# Editing a helical minibinder against an actinomycete monooxygenase

A lone histidine sat among the residues of this site on an antibiotic biosynthesis monooxygenase from Actinomycetes. Around it lay a helical surface of arginines, aspartates and small side chains, bordered by a nonpolar loop.

Target sequence: MSQNPVVVTAVFQFRPDARDRVRDALRAAAARVHEEPGCELYALHEAEDRLVLVEKWASRRALDTHSAATAVRDLHARVDDLLLAPAEVTVLSPVPSGRPDRGAL

Starting 90-residue minibinder: NAEERARFQLRKLRRFVEYYRNFLEALLALEEELEEELEEAEDEEEEELEEELEEVRETIAFAQEMIEYYERRIAYYERRLREVQRREQQ

Modelled complex:
């Protein structure tokens, strides 16, 4: 039956000297997160002054379970002191439009 | 200058305390939800819910430790700021 998937963006503004350490921590987290129930996307992107995760979870419950999981705790422990501010996490509801392969994640 | 650096650190640290307090609140709500589900669960569902509840409780403890950590750092920089301000008034 229908599921209510959620999309998340998480933005990590790192200290200037910490890009590589933050990237490595996020890659390690991704390897673990990809195995979590309901993870449909956990994709790391890099910009000049920040790293960005784009995520998709099968349900809000899957996201909530993820937020409490060991991989998230370990990620916080590795990166929070390397950031200029807490990661900006935004939870989004998909608005599918047009072609399914281009209008939705 | 020393005052500007202390104020910058305090602003950053206070954002982290607020972040973890909000995170803790969300985790406590999830814990309550899982406890209610466990009360109505059948045998097979019960084991899975108990494992999930244990994980949530570990993350609650983690969030509490982070709040304490950041509060200690705030106290340090608040003292530094008071010291700097006293020197500037002399």

All structures and binding outcomes here were computed, and none was measured.

In the starting model, binder helix 1 ran along the site. Its Phe16 lay against target Asp80, Ala85 and Pro86, while its Tyr19 and Tyr20 hydrogen-bonded to that histidine, His76. Helix 2 formed salt bridges with the target's Arg61, Arg73 and Asp81. Each variant was made from and compared with the working design, meaning the best design so far.

## 1. K12Y, F16M, F62H

With K12Y, F16M and F62H, the variant ranked far worse and could not be placed reliably. Binder Lys12 had hydrogen-bonded to the backbone of target Leu83, Phe16 had covered the adjoining loop, and Phe62 had rested on target Arg73 and His76. Replacing both phenyl rings may have cost nonpolar packing, though no edit was isolated.

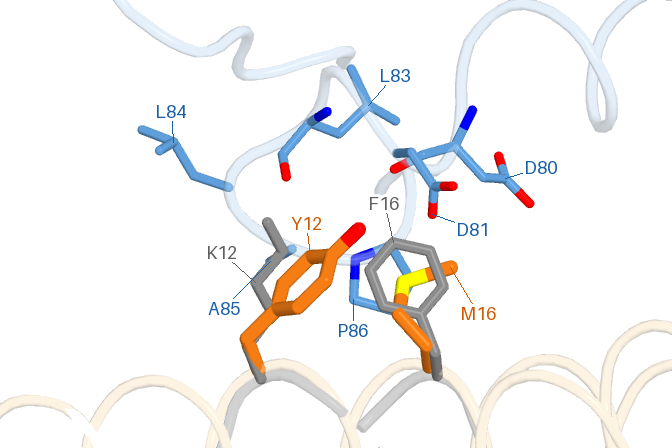
K12Y and F16M overlaid on the earlier pose near target Asp80, Leu83 and Pro86, with old side chains gray, new ones orange and target residues blue. Dashes in these pictures mark polar contacts in a single prediction; the description keeps to bonds found in a majority of the models.

## 2. L27Q, E33Q, Y70F

Predicted binding was sharply reduced by L27Q, E33Q and Y70F, leaving the binding mode uncertain. The binder's Leu27 had covered target Ala68, its Glu33 had grazed target Arg61, and its Tyr70 had hydrogen-bonded to target Asp81. A polar amide may suit the alanine's methyl group poorly, but the effects could not be separated.

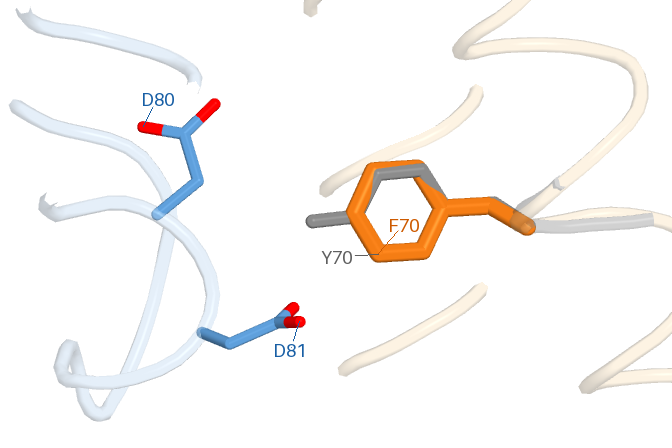
Y70F overlaid on the earlier pose beside target Asp80 and Asp81.

## 3. L34Q

L34Q left predicted binding essentially unchanged and was not kept. Leucine and glutamine alike only brushed target Arg61 from helix 1, suggesting a peripheral position. Elsewhere, binder Glu52 lost its hydrogen bond to target Thr65 without evident cost.

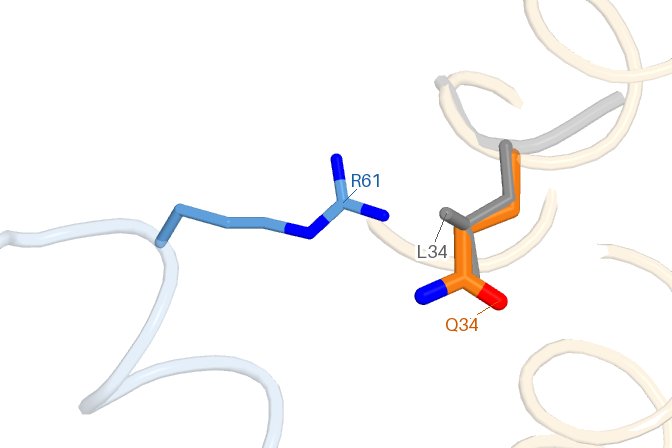
L34Q beside target Arg61.

## 4. R15Y, E52L, T59F

Together, R15Y, E52L and T59F were predicted to impair binding severely, and no dependable pose emerged. Binder Arg15 had leaned on target Pro86, and binder Glu52 had engaged target Arg61 and Thr65. On helix 2, Thr59 had hydrogen-bonded to the target's Arg73 and Ala68 backbone. Phenylalanine lacks that hydroxyl and may have been too bulky there.

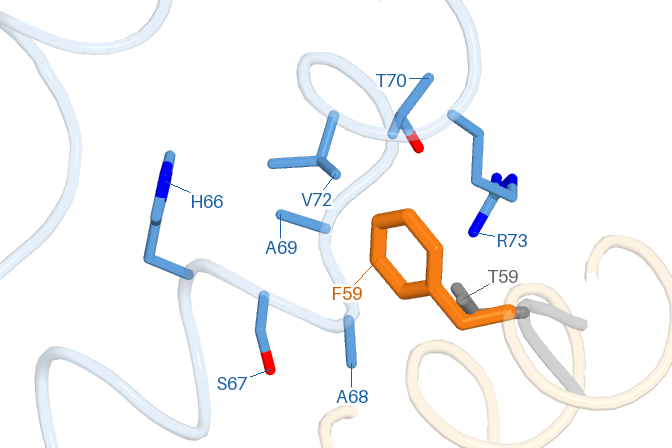
T59F superimposed on the earlier pose among target Ala68, Ala69 and Arg73.

## 5. K12I, R15E, E33V

The K12I, R15E and E33V variant ranked far worse, with its placement unresolved. Binder Lys12 and Arg15 had lain along the target loop at Leu84 and Pro86, whereas binder Glu33 contributed little contact. Isoleucine cannot reproduce lysine's side-chain hydrogen bond, and losing positive charge near the target's aspartates may also have mattered.

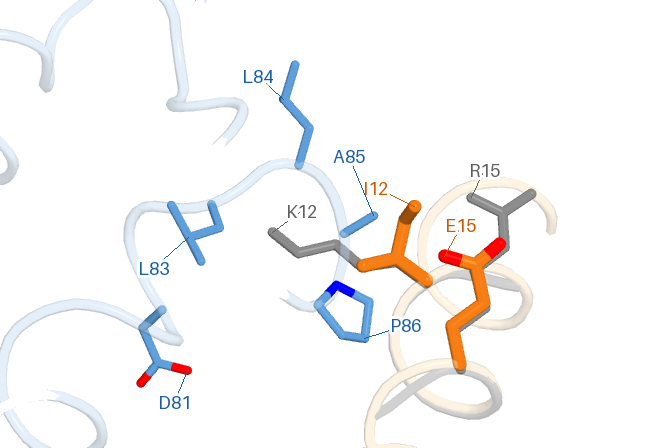
K12I and R15E overlaid on the earlier pose along target Leu83, Leu84 and Pro86.

## 6. R15K, Y20D, F62W

R15K, Y20D and F62W were expected to reduce affinity greatly, and gave no trustworthy complex. Binder Tyr20 had hydrogen-bonded to target His76 and Asp80, so an aspartate would probably fall short while bringing like charges closer. The larger ring facing target Arg73, or the lysine facing target Pro86, could also have contributed.

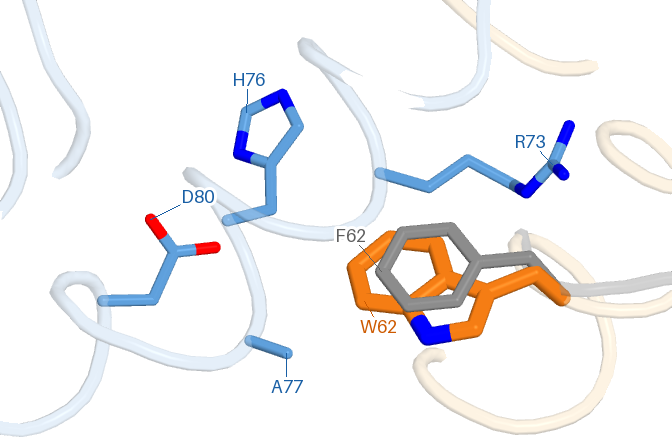
F62W superimposed on the earlier pose near target Arg73, His76 and Ala77.

## 7. L30F

With L30F alone, the binder was predicted to bind more tightly. On helix 1, leucine had contacted only target Asp64, whereas phenylalanine spread across target Arg61, Asp64 and Thr65. The broad ring probably helped by covering the carbon portions of these polar side chains. Binder Glu55 also gained a salt bridge to target Arg73, although binder Glu33 came near the like-charged target Asp64. This became the working design.

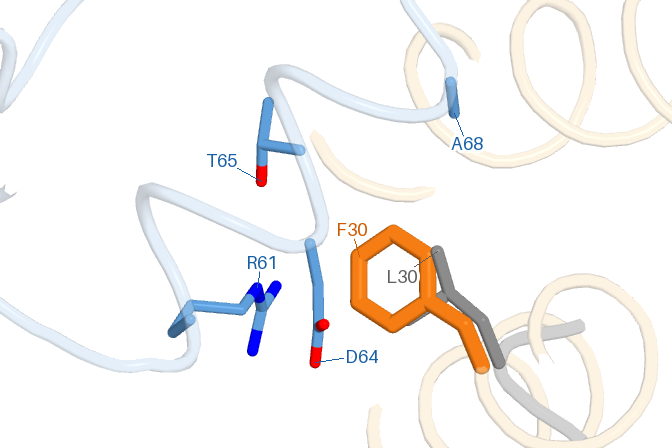
L30F with target Arg61, Asp64, Thr65 and Ala68.

## 8. E51A

E51A ranked about level with the working design and was set aside. Neither side chain made a lasting target contact from this helix 2 position, consistent with its playing little part in the interface.

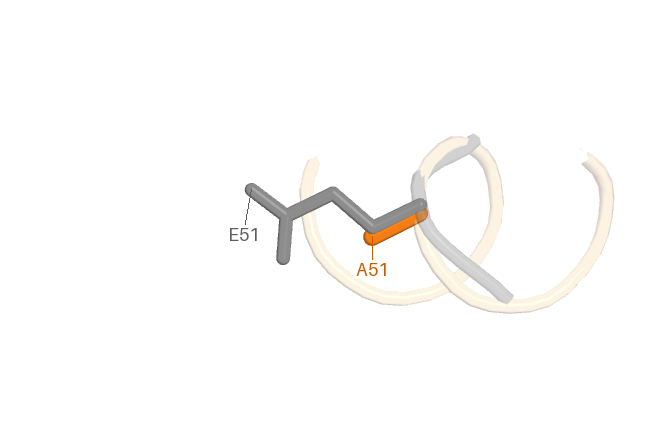
E51A, with no target residue near enough to be drawn.

## 9. F16Y, F30K, E52A

After F16Y, F30K and E52A, predicted binding was greatly reduced. Binder Tyr16 preserved the ring's packing and added hydrogen bonds to the backbone of target Asp80 and Ala85. However, binder Lys30 replaced aromatic packing with a positive charge beside target Arg61, just as E52A removed a salt bridge to that arginine. Repulsion there seemed the likeliest explanation.

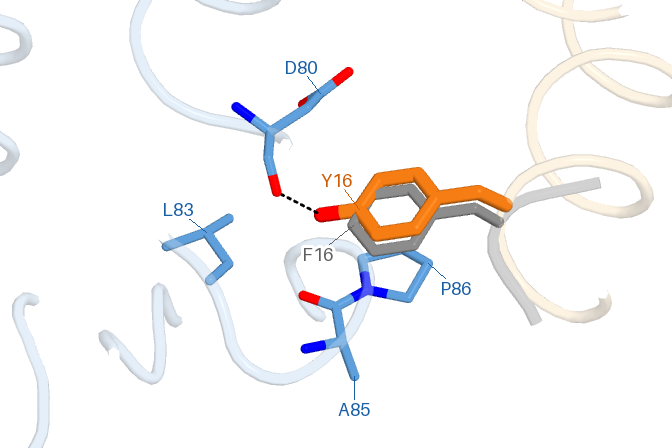
F16Y beside target Asp80, Ala85 and Pro86.

## 10. F16N

F16N by itself ranked far worse, and the binder could no longer be positioned with confidence. The phenyl ring had spanned target Asp80, Ala85 and Pro86. Small, polar asparagine presumably could not cover that surface, which marked binder Phe16 as a likely anchor.

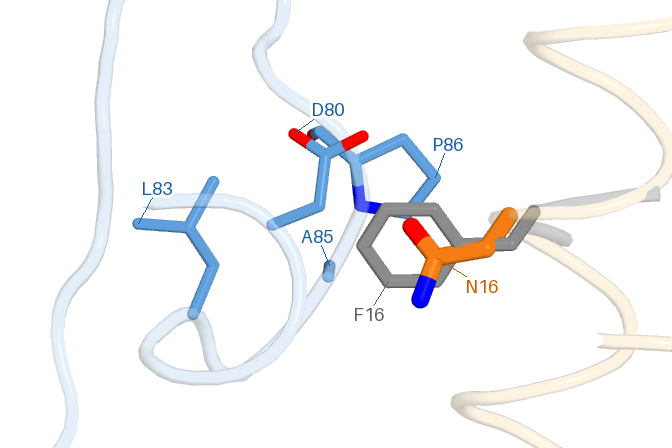
F16N overlaid on the earlier pose near target Asp80, Ala85 and Pro86.

## 11. Y19W, F23Y, Y69H

Predicted binding held steady with Y19W, F23Y and Y69H, and none was adopted. Binder Trp19 stayed against target His76 and Pro86, trading a hydrogen bond to the histidine for one to the target's Ala87 backbone. Binder Tyr23 bonded to the backbone of target Ser67, while binder His69 lost the tyrosine's hold on target Asp81. Gains and losses may have cancelled.

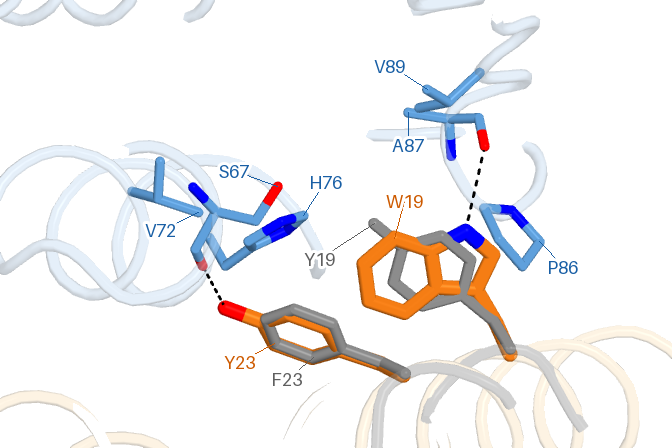
Y19W and F23Y with target Ser67, His76, Pro86 and Ala87.

## 12. E58S

The E58S variant ranked about the same and was not carried forward. A salt bridge from helix 2 to target Arg73 dwindled to a glancing contact. It was perhaps dispensable because binder Glu55 and Thr59 also engaged that arginine.

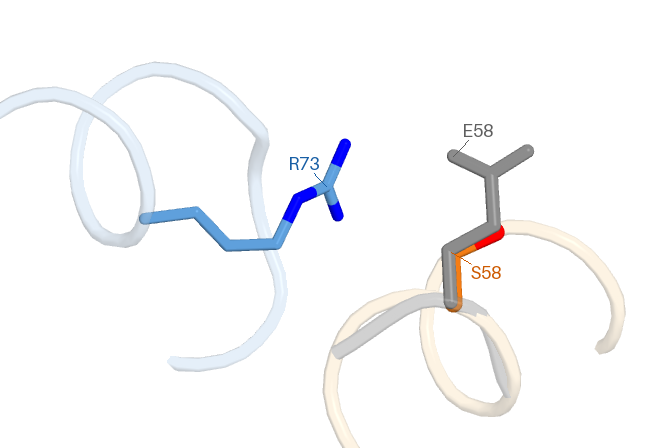
E58S beside target Arg73.

## 13. F23L, F30P, E58S

Carrying F23L, F30P and E58S, the binder was predicted to bind much more weakly. Its Leu23 lost contact with target Ser67, and its Pro30 scarcely reached target Asp64, although its Ser58 hydrogen-bonded to target Arg73. Since E58S alone had been neutral, the lost rings were likelier causes, along with proline's tendency to distort helices.

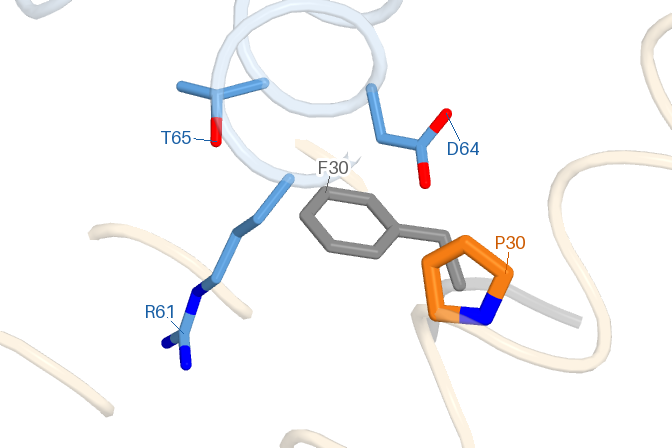
F30P with target Arg61, Asp64 and Thr65.

## 14. R15A, L27F, E55R

R15A, L27F and E55R were predicted to impair binding substantially. Binder Ala15 still met target Pro86, and binder Phe27 reached target Ser67 and Ala68, but the binder's Phe23, Phe30 and Val56 each lost packing. On helix 2, E55R erased the salt bridge to target Arg73 and hydrogen bonding to target Thr70. Charge reversal, crowding by the new ring, or both could have been responsible.

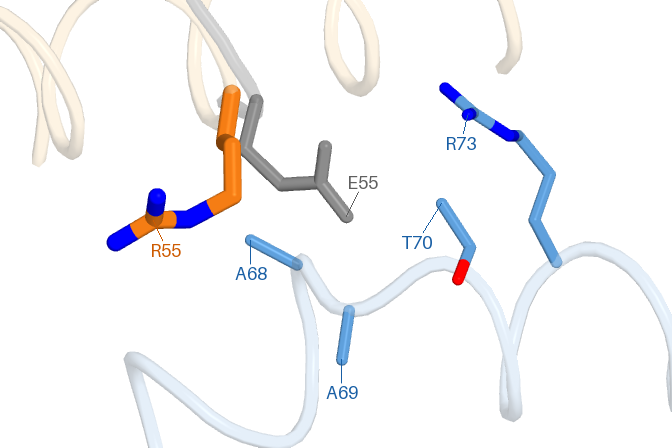
E55R near target Ala68, Ala69, Thr70 and Arg73.

## 15. E58K, M66K, Y70F

E58K, M66K and Y70F were expected to enhance affinity. On helix 2, Met66 had made no persistent contact, whereas Lys66 formed a salt bridge with target Asp80, against which binder Tyr20 now also packed. Binder Lys58 lay along target Arg73 without the former salt bridge, and binder Phe70 gave up the hydrogen bond to target Asp81. The binder's Lys12 and Tyr19 lost hydrogen bonds too. The new charge pair plausibly outweighed these losses, though it was never tested alone. All three edits entered the working design.

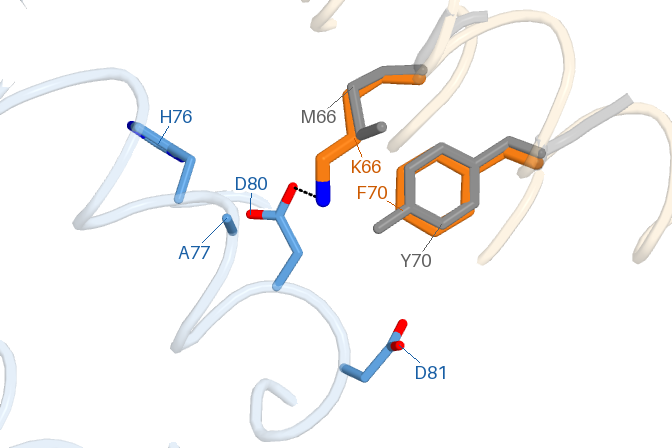
Y70F and M66K with target His76, Ala77, Asp80 and Asp81.

## 16. R15H, Y19F, E55D

R15H, Y19F and E55D made no clear difference to predicted binding and were dropped. Binder His15 retained contact with target Pro86, and binder Phe19 with target His76 and Pro86, suggesting that the tyrosine hydroxyl was unnecessary. The shorter binder Asp55 lost the salt bridge to target Arg73 but remained negatively charged.

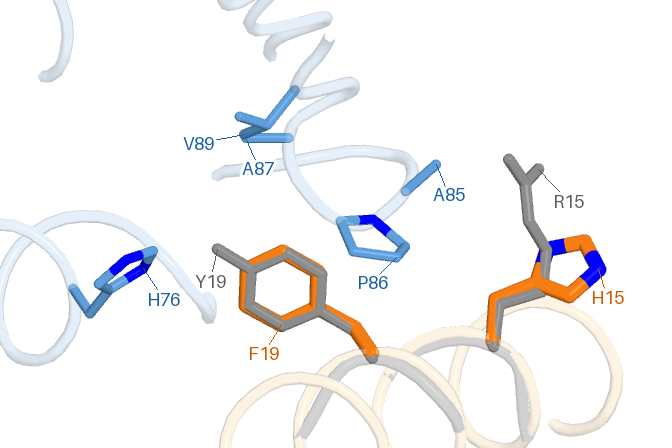
Y19F and R15H near target His76, Ala85 and Pro86.

## 17. F16T, E55Y, F70R

The combination of F16T, E55Y and F70R ranked far worse. Binder Thr16 only skimmed target Pro86, and binder Tyr55 could not form the salt bridge to target Arg73. Binder Arg70 paired with target Asp80, but binder Lys66 lost that same partner. As with F16N, missing ring packing was a plausible cause.

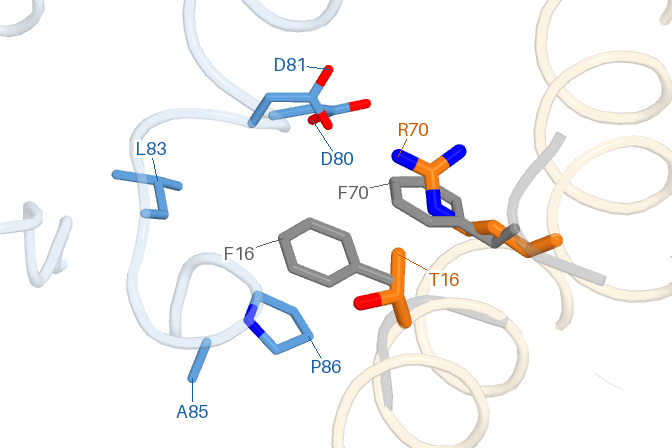
F16T and F70R with target Asp80, Asp81 and Pro86.

## 18. F8N, E52D, R73N

Predicted binding was about unchanged by F8N, E52D and R73N, so the working design stood. Binder Phe8 had made only marginal contact with target Leu84, but the binder's Glu52 and Arg73 had formed salt bridges with target Arg61 and Asp81, respectively. None of the replacements held a steady contact, and the contacts did not explain why this cost so little.

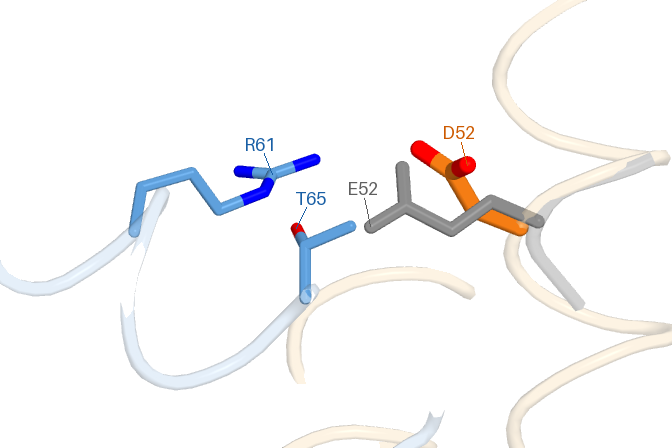
E52D near target Arg61 and Thr65.

## The resulting design and the target's preferences

The best design overall was variant 15, which carried L30F, E58K, M66K and Y70F and ranked better than the start, with a confidently predicted interface.

Final sequence: NAEERARFQLRKLRRFVEYYRNFLEALLAFEEELEEELEEAEDEEEEELEEELEEVRKTIAFAQEKIEYFERRIAYYERRLREVQRREQQ

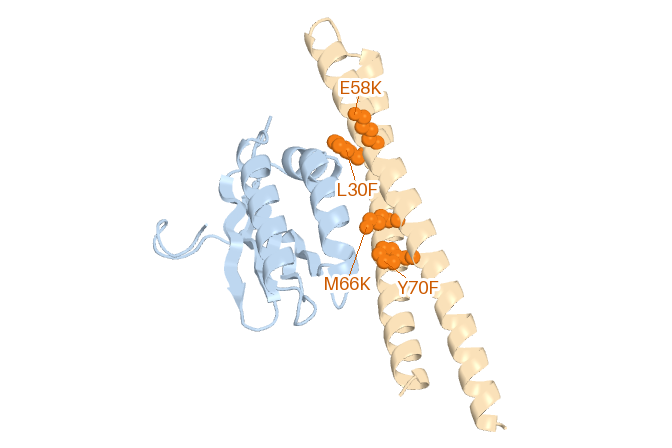
The whole final complex, with the target pale blue, the binder pale orange and side chains that differ from the start as orange spheres.

The predictions most clearly favored phenylalanine at binder position 16, over target Asp80, Ala85 and Pro86, and at position 30, across target Arg61, Asp64 and Thr65. Single edits supported both. Combined edits suggested a lysine at binder position 66 facing target Asp80, and an aromatic ring of flexible identity at position 19. The binder's Tyr20, Leu27, Thr59 and Phe62 seemed worth preserving for their hydrogen bonds or close packing, though they were changed only in groups.

The predictions disfavored small polar residues at binder position 16. Less certainly, they disfavored lysine or proline at 30, aspartate at 20, arginine at 55 and a bulky ring at 59. Several salt bridges could be lost with little predicted effect, so the models favored securing aromatic coverage at both ends of the site first, then adding complementary charge beside it.